# Design review of a minibinder against a Prunus disease resistance protein

The target was a Prunus disease resistance protein of the CC-NBS-LRR class.

Target sequence: MALSHFQHLHKLCLKGKIEKLPHVREFPPNLVKLSLIGSELQKDSIVQLERLPYLKMLVLGNQSYKWRELVSFSEGFPQLQVLHLVSLMELEEWTVEENAMMNLKHLKIEDCPRLKIPERLKLSNTVKILEVKYNPFKRWRSPEWTKASKTD

Starting binder sequence: MKKIKGSVWPRKDDKGKITAVLFIYDGEYYLLKDSKDAKKVLKNYFKTDGNYDKTYKLVKKFVKNPYTLEEVEEIGKQ

Computed backbone of the complex, before any changes:
Amino acid sequence: MALSHFQHLHKLCLKGKIEKLPHVREFPPNLVKLSLIGSELQKDSIVQLERLPYLKMLVLGNQSYKWRELVSFSEGFPQLQVLHLVSLMELEEWTVEENAMMNLKHLKIEDCPRLKIPERLKLSNTVKILEVKYNPFKRWRSPEWTKASKTD
Amino acid sequence: MKKIKGSVWPRKDDKGKITAVLFIYDGEYYLLKDSKDAKKVLKNYFKTDGNYDKTYKLVKKFVKNPYTLEEVEEIGKQ
Repeated sequence: MALSHFQHLHKLCLKGKIEKLPHVREFPPNLVKLSLIGSELQKDSIVQLERLPYLKMLVLGNQSYKWRELVSFSEGFPQLQVLHLVSLMELEEWTVEENAMMNLKHLKIEDCPRLKIPERLKLSNTVKILEVKYNPFKRWRSPEWTKASKTD
Repeated sequence: MKKIKGSVWPRKDDKGKITAVLFIYDGEYYLLKDSKDAKKVLKNYFKTDGNYDKTYKLVKKFVKNPYTLEEVEEIGKQ
């Protein structure tokens, strides 16, 4: 699938299993936002995405990454500012190399119950917001448990 | 300055009394089963304007070890 002809396409959402992720040069050249929902990526496919030169926002949701381990390599995602991980039930060990995601400012993790937050991201001076959400009671309809929320 | 966010889940009985609190922070799950401790943690959360780092420090005084995901899911079945 060659999407490189769509020079004005800045946002792309791919839903469903992707048997073979396009090589980085086959993506729209000016892509800024990518959402992968249900993609069931191969373990090494993230390395290809890390080379997208202008990508500022990435969403990986609903079984897009089904592996227990993830490595974010040095120099990867050079302009990434927002990373949103949603419903990655298997992900547990996330290793972030020095100089990986150097511009990351907002990390949002939703319903990734086994995921341990990498120490490098917790100590990062550039990550301004690290949000973790998990509702363990959603499936069991336990109305006696309610989320406490601060009014703005 | 980095703001780490989590979630706080009070449990209430049929009269609205706080009986427990589940505190979720940084991928860890802390259950306060003692009503008195749960109330203190919830009060601290609001008093500190939703500050998870400060609330976490108080939680650690009451609960030394986080619960496993499996243990938390068992609570949801009850």

All structures and binding effects described here came from computation rather than measurement.

## D26N

The first candidate carried D26N, in a binder loop, and was predicted to be neutral relative to the reference, meaning the best design so far, here the starting sequence. D26 had rested against target I117 and formed a salt bridge with target K122. Asparagine gave up that charge pair but hydrogen-bonded to the I117 backbone, which may have compensated. The mutation was not kept.

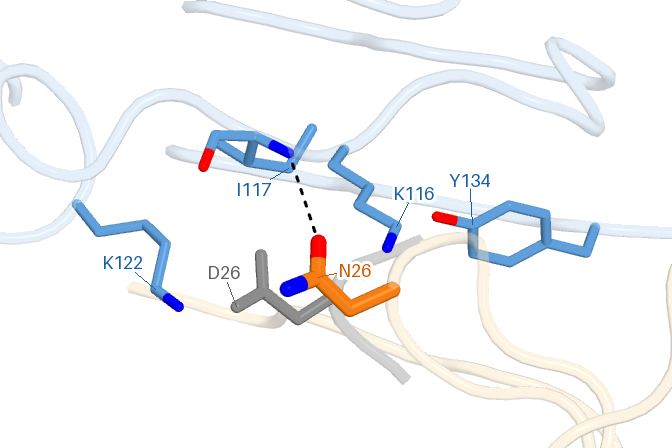
Binder D26N is shown with the old side chain in gray, the new one in orange, and target K116, I117, K122 and Y134 in blue. Dashes in these pictures mark polar contacts in a single prediction; the discussion ignores those that don't recur across predictions.

## S7E

S7E, in the binder's second strand, was also predicted to be neutral. Serine had only grazed target Y134 and K147, whereas glutamate reached target K133, hydrogen-bonded to the Y134 backbone and paired with the charge of K147. Among changes elsewhere, binder D49 lost its salt bridge to target K150, possibly offsetting the gains. The reference stood.

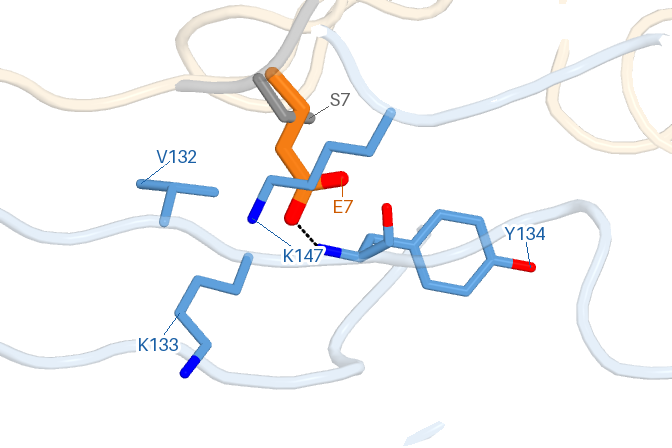
Binder S7E is shown beside target V132, K133, Y134 and K147.

## S7N

The prediction for S7N at the same position was neutral. The amide hydrogen-bonded to the backbone of target V132 and Y134, while binder D49 again let go of target K150. Neither larger polar residue had turned its added contacts into an advantage, and serine stayed.

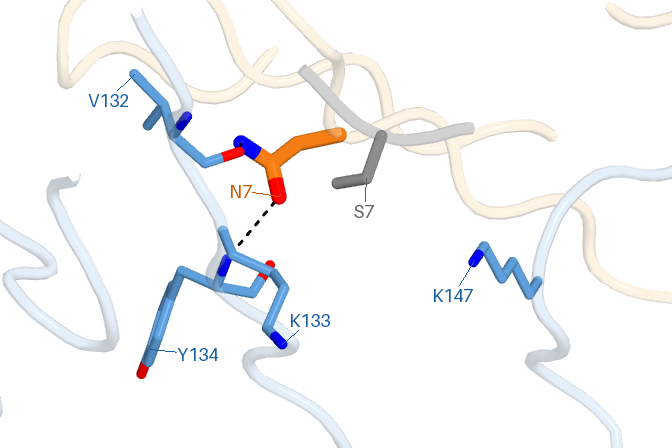
Binder S7N appears with target V132, K133, Y134 and K147.

## R11M and G76W

Combining R11M in the binder's second strand with G76W in its third helix was predicted to be deleterious. R11 had lain against target E144 and W145, and the G76 backbone had hydrogen-bonded to target S142. The candidate had no reliable modelled placement. A bulky indole may not have fitted where glycine approached so closely, but the mutations' effects could not be separated, and both were dropped.

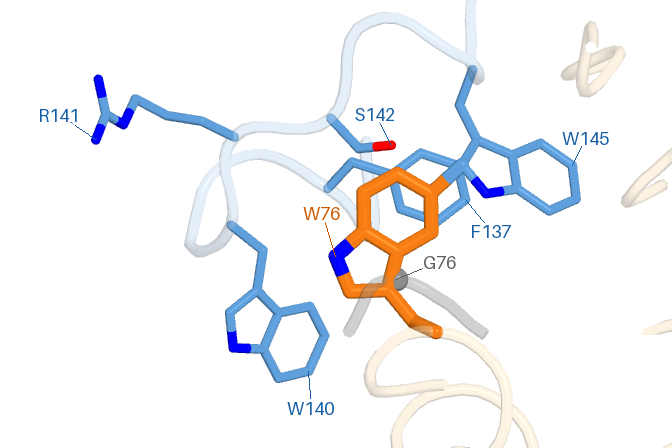
Binder G76W is drawn with target F137, W140, R141, S142 and W145.

## R11K

On its own, the conservative binder mutation R11K was predicted to be neutral. Lysine lay against target E144 and W145 just as arginine had, suggesting that a long, positively charged side chain sufficed without the guanidinium group. The reference kept arginine.

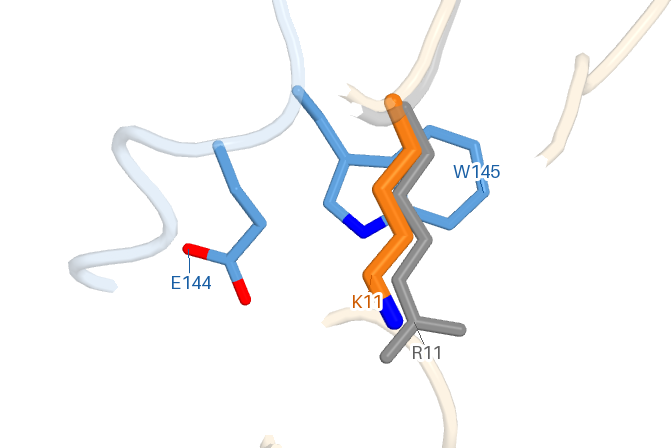
Binder R11K is shown next to target E144 and W145.

## P10A and E70Y

A candidate pairing P10A in the binder's second strand with E70Y in its third helix was predicted to be deleterious. P10 had made a backbone hydrogen bond with target T146 and touched target A148, while E70 had formed a salt bridge with target R114. Tyrosine could not supply that charge, but with simultaneous mutations and no trustworthy model of the complex, the cause remained open. The candidate was set aside.

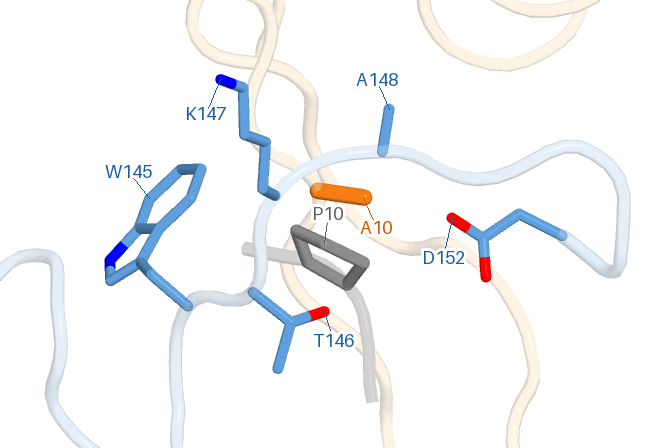
Binder P10A appears with target W145, T146, K147, A148 and D152.

## L69E

L69E, in the binder's third helix, was predicted to be deleterious and was not retained. Leucine had nestled against target P113, R114 and Y134. The candidate could not be placed with confidence, so its contacts were unknown. Putting a carboxylate against the proline and tyrosine rings plausibly cost more in lost hydration than the nearby arginine could repay.

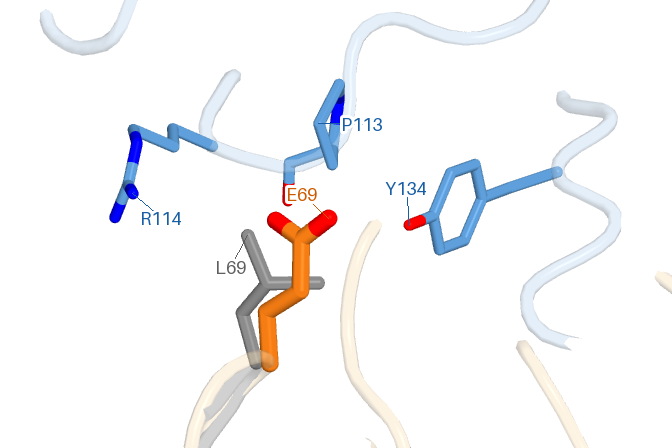
Binder L69E is laid onto the reference's pose beside target P113, R114 and Y134.

## A20Q

For A20Q, in the binder's third strand, the predicted effect was neutral. Alanine had made only glancing contact with target W145, and glutamine did no more. The longer side chain apparently had room but found no useful partner, and alanine remained.

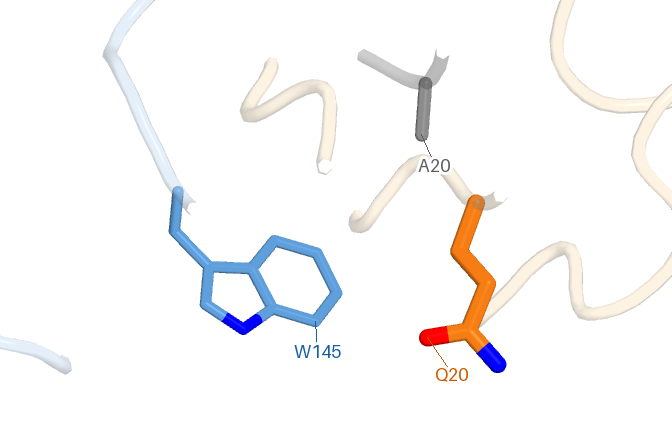
Binder A20Q is shown near target W145.

## E73I

In the binder's third helix, E73I was predicted to be deleterious. Glutamate had hydrogen-bonded to target Y134, formed a salt bridge with target R139 and leaned on target W140. No dependable complex emerged with isoleucine. The loss of those polar interactions was a likely cause, perhaps compounded by placing a beta-branched residue in a helix. E73 was retained.

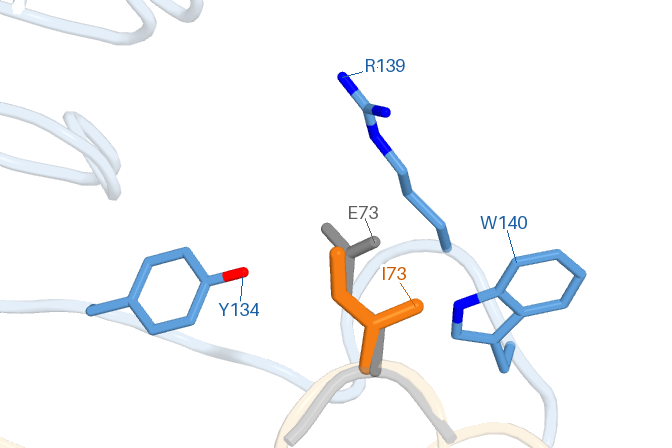
Binder E73I is drawn with target Y134, R139 and W140.

## Y29H

Y29H, in the binder's fourth strand, was predicted to be beneficial and became part of the reference. Tyrosine had hydrogen-bonded to the backbone of target P113 and rested against target Y134; histidine kept only the Y134 contact. Elsewhere, binder S7 gained a hydrogen bond to the Y134 backbone, binder I24 reached Y134, and binder I75 met target F137. The smaller ring may have let the surrounding surface settle more closely.

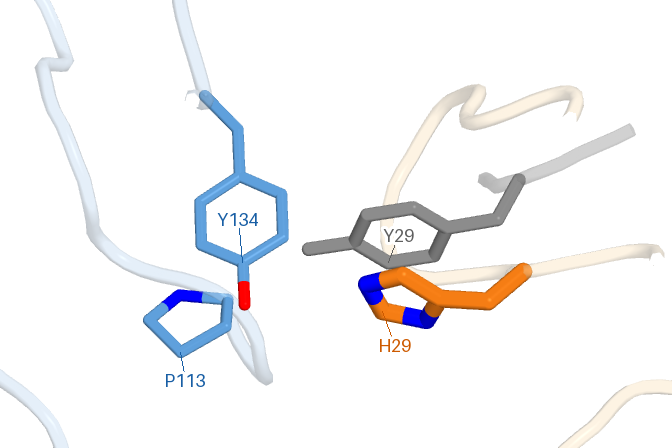
Binder Y29H appears beside target P113 and Y134.

## Y45H

Against the reference now carrying Y29H, Y45H in the binder's first helix was predicted to be deleterious. Tyrosine had touched target A148 and K150, whereas histidine held no consistent contact with the target. The shorter side chain probably could not span the gap, and the mutation was discarded.

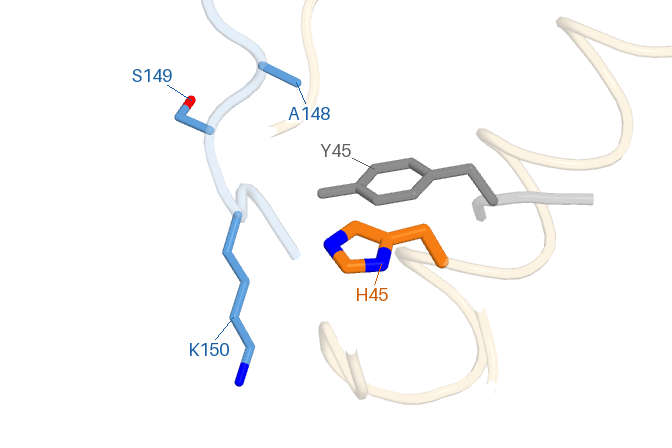
Binder Y45H is shown with target A148, S149 and K150.

## K12A

K12A, in the binder's second strand, was predicted to be strongly deleterious. In the reference, K12 had made a backbone hydrogen bond with target E144, and the candidate yielded no reliable bound arrangement. Since alanine could in principle make the same bond, that contact did not explain the result. Charge may have mattered, as K12 had paired with target D152 in the S7N candidate. Lysine stayed.

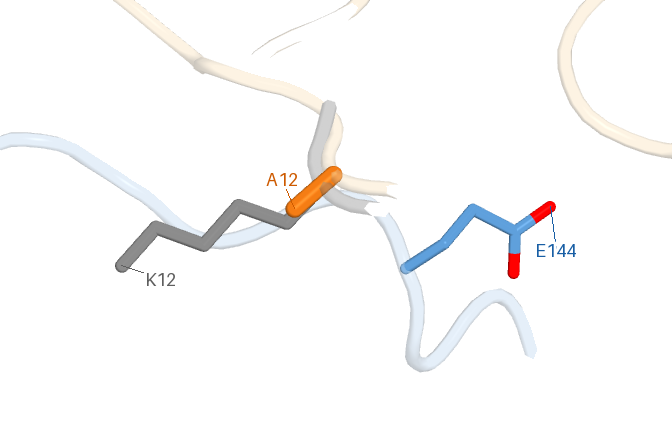
Binder K12A is laid onto the reference's pose next to target E144.

## K5L and P10A

Together, K5L in the loop after the binder's first strand and P10A in its second strand were predicted to be strongly beneficial, and both entered the reference. Position 5 exchanged a salt bridge with target D152 for nonpolar contact with target L130. A10 preserved the backbone hydrogen bond with target T146 but lost proline's contact with target A148.

The binder's N terminus also rearranged: M1 met target N125 and K128, and K2 left target K122, S124 and V127 to pair with the K128 backbone. Leucine may have helped align this strand along the target's. Neither mutation was tried alone, however, and P10A had also appeared in a deleterious pair, so the gain could be credited only to the combination.

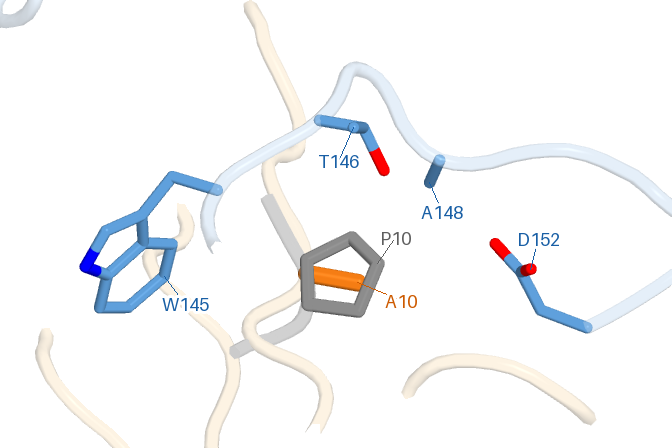
Binder P10A is drawn with target W145, T146, A148 and D152.

## I24F

A beneficial effect was predicted for I24F, in the binder's third strand, and it was carried forward. Isoleucine had touched target Y134 and P136; phenylalanine kept Y134 and reached target P113 and V132 instead of P136. Binder L22 picked up contact with P136 as binder V72 lost it, and binder H29 gained a hydrogen bond to Y134. The broader aromatic side chain appeared to fill this largely nonpolar patch more completely.

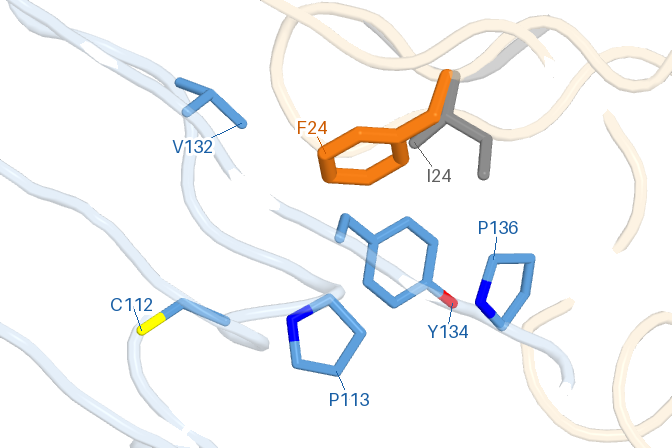
Binder I24F is shown among target C112, P113, V132, Y134 and P136.

## K3E and F46W

The candidate with K3E in the binder's first strand and F46W in its first helix was predicted to be strongly deleterious. K3 had hydrogen-bonded to the backbone of target K122 and S124 and touched target L130; glutamate instead paired with target K150. F46 had covered target A148, S149 and K150, while tryptophan hydrogen-bonded to the S149 backbone and lay along target K150 through D152.

Binder M1 lost its contacts, and binder K2 abandoned the backbone of target K128 to return to K122 and S124. Undoing the N-terminal arrangement may have caused the decline, although neither mutation could be blamed individually. Both were rejected.

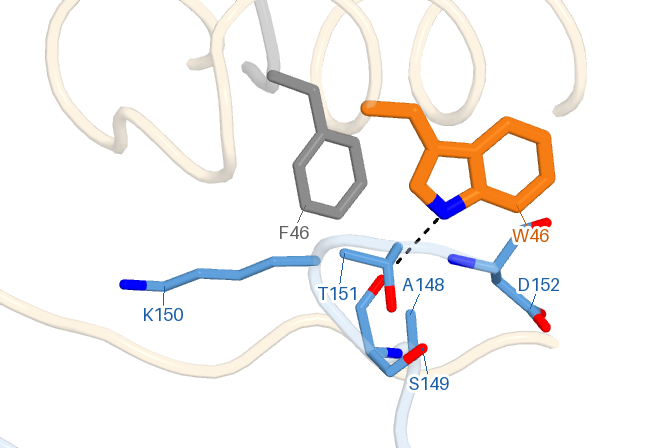
Binder F46W appears with target A148, S149, K150, T151 and D152.

## L69H

L69H, in the binder's third helix, was predicted to be deleterious. Histidine kept leucine's contacts with target P113 and R114, reached target M89 and hydrogen-bonded to target Y134. Meanwhile, binder H29 switched its hydrogen bond from Y134 to the P113 backbone. These contacts alone did not account for the decline, but together with L69E the result suggested a preference for a nonpolar side chain. Leucine was kept.

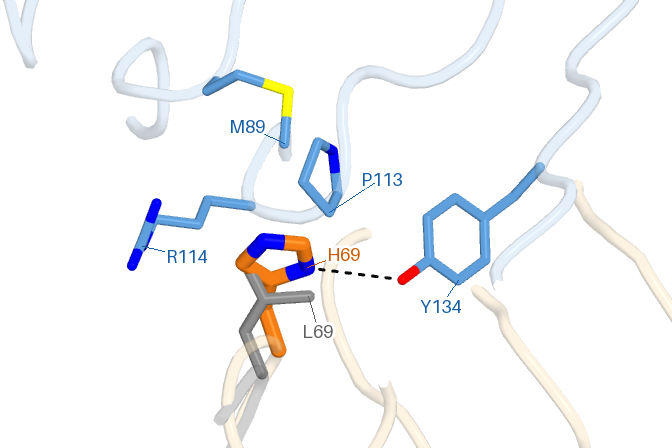
Binder L69H is drawn beside target M89, P113, R114 and Y134.

## W9N

For W9N, in the binder's second strand, the prediction was strongly deleterious. Tryptophan had hydrogen-bonded to the backbone of target Y134 and bridged the target segments N135 to F137 and W145 to K147. Asparagine retained only F137, and binder K12 and I18 also lost contact with target D152. A small amide probably left empty much of the space the indole had filled. The reference was unchanged.

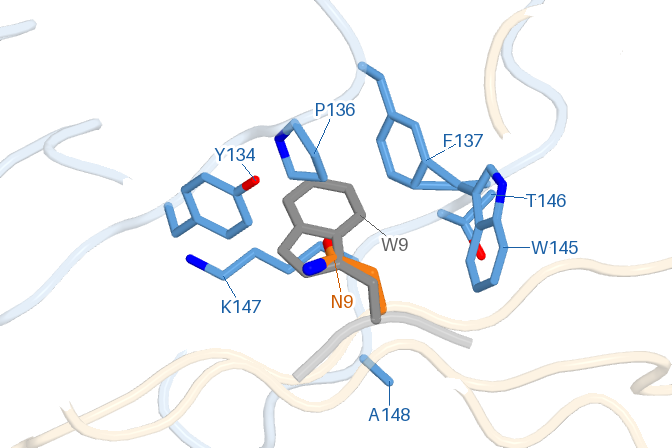
Binder W9N is shown with target Y134, P136, F137, W145, T146, K147 and A148.

## The design with K5L, P10A, I24F and Y29H

The best design overall carried K5L, P10A, I24F and Y29H. It was predicted to be a large improvement on the start, with a confidently modelled interface.

Final binder sequence: MKKILGSVWARKDDKGKITAVLFFYDGEHYLLKDSKDAKKVLKNYFKTDGNYDKTYKLVKKFVKNPYTLEEVEEIGKQ

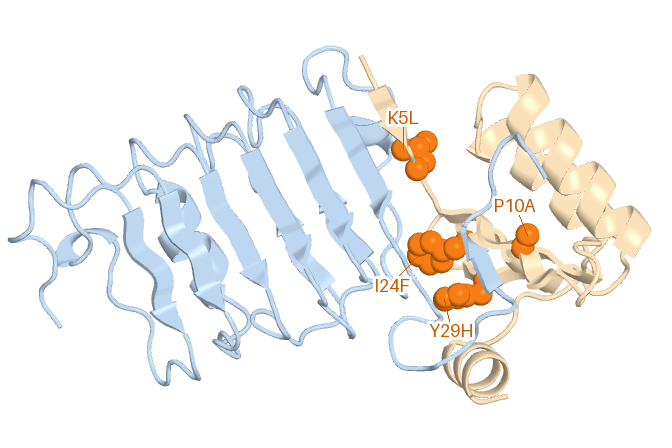
The whole final complex is shown with the target in pale blue, the binder in pale orange and the side chains that differ from the start as orange spheres.

## What the predictions favored

The predictions favored backbone pairing along two stretches of the target: binder K2 and I4 with target K128 to V132, and binder V8, A10 and K12 with target E144 to A148. Leucine at binder position 5, facing target L130, was favored in combination with alanine at 10. Around target P113 and Y134 to F137, the preferred binder side chains were a large indole at 9, an aromatic ring at 24, histidine over tyrosine at 29, and nonpolar leucine at 69.

Binder K12, Y45 and E73 each fared better than the replacement tried, although the latter two were no longer among the final design's contacts. Binder positions 7, 11, 20 and 26 tolerated the polar mutations tried singly, without gain. The predictions argued against shrinking binder W9 or K12, making position 69 polar, and using the pairs R11M with G76W, P10A with E70Y, or K3E with F46W. Overall, they favored close nonpolar fit and intact strand pairing over additional side-chain hydrogen bonds or salt bridges alone.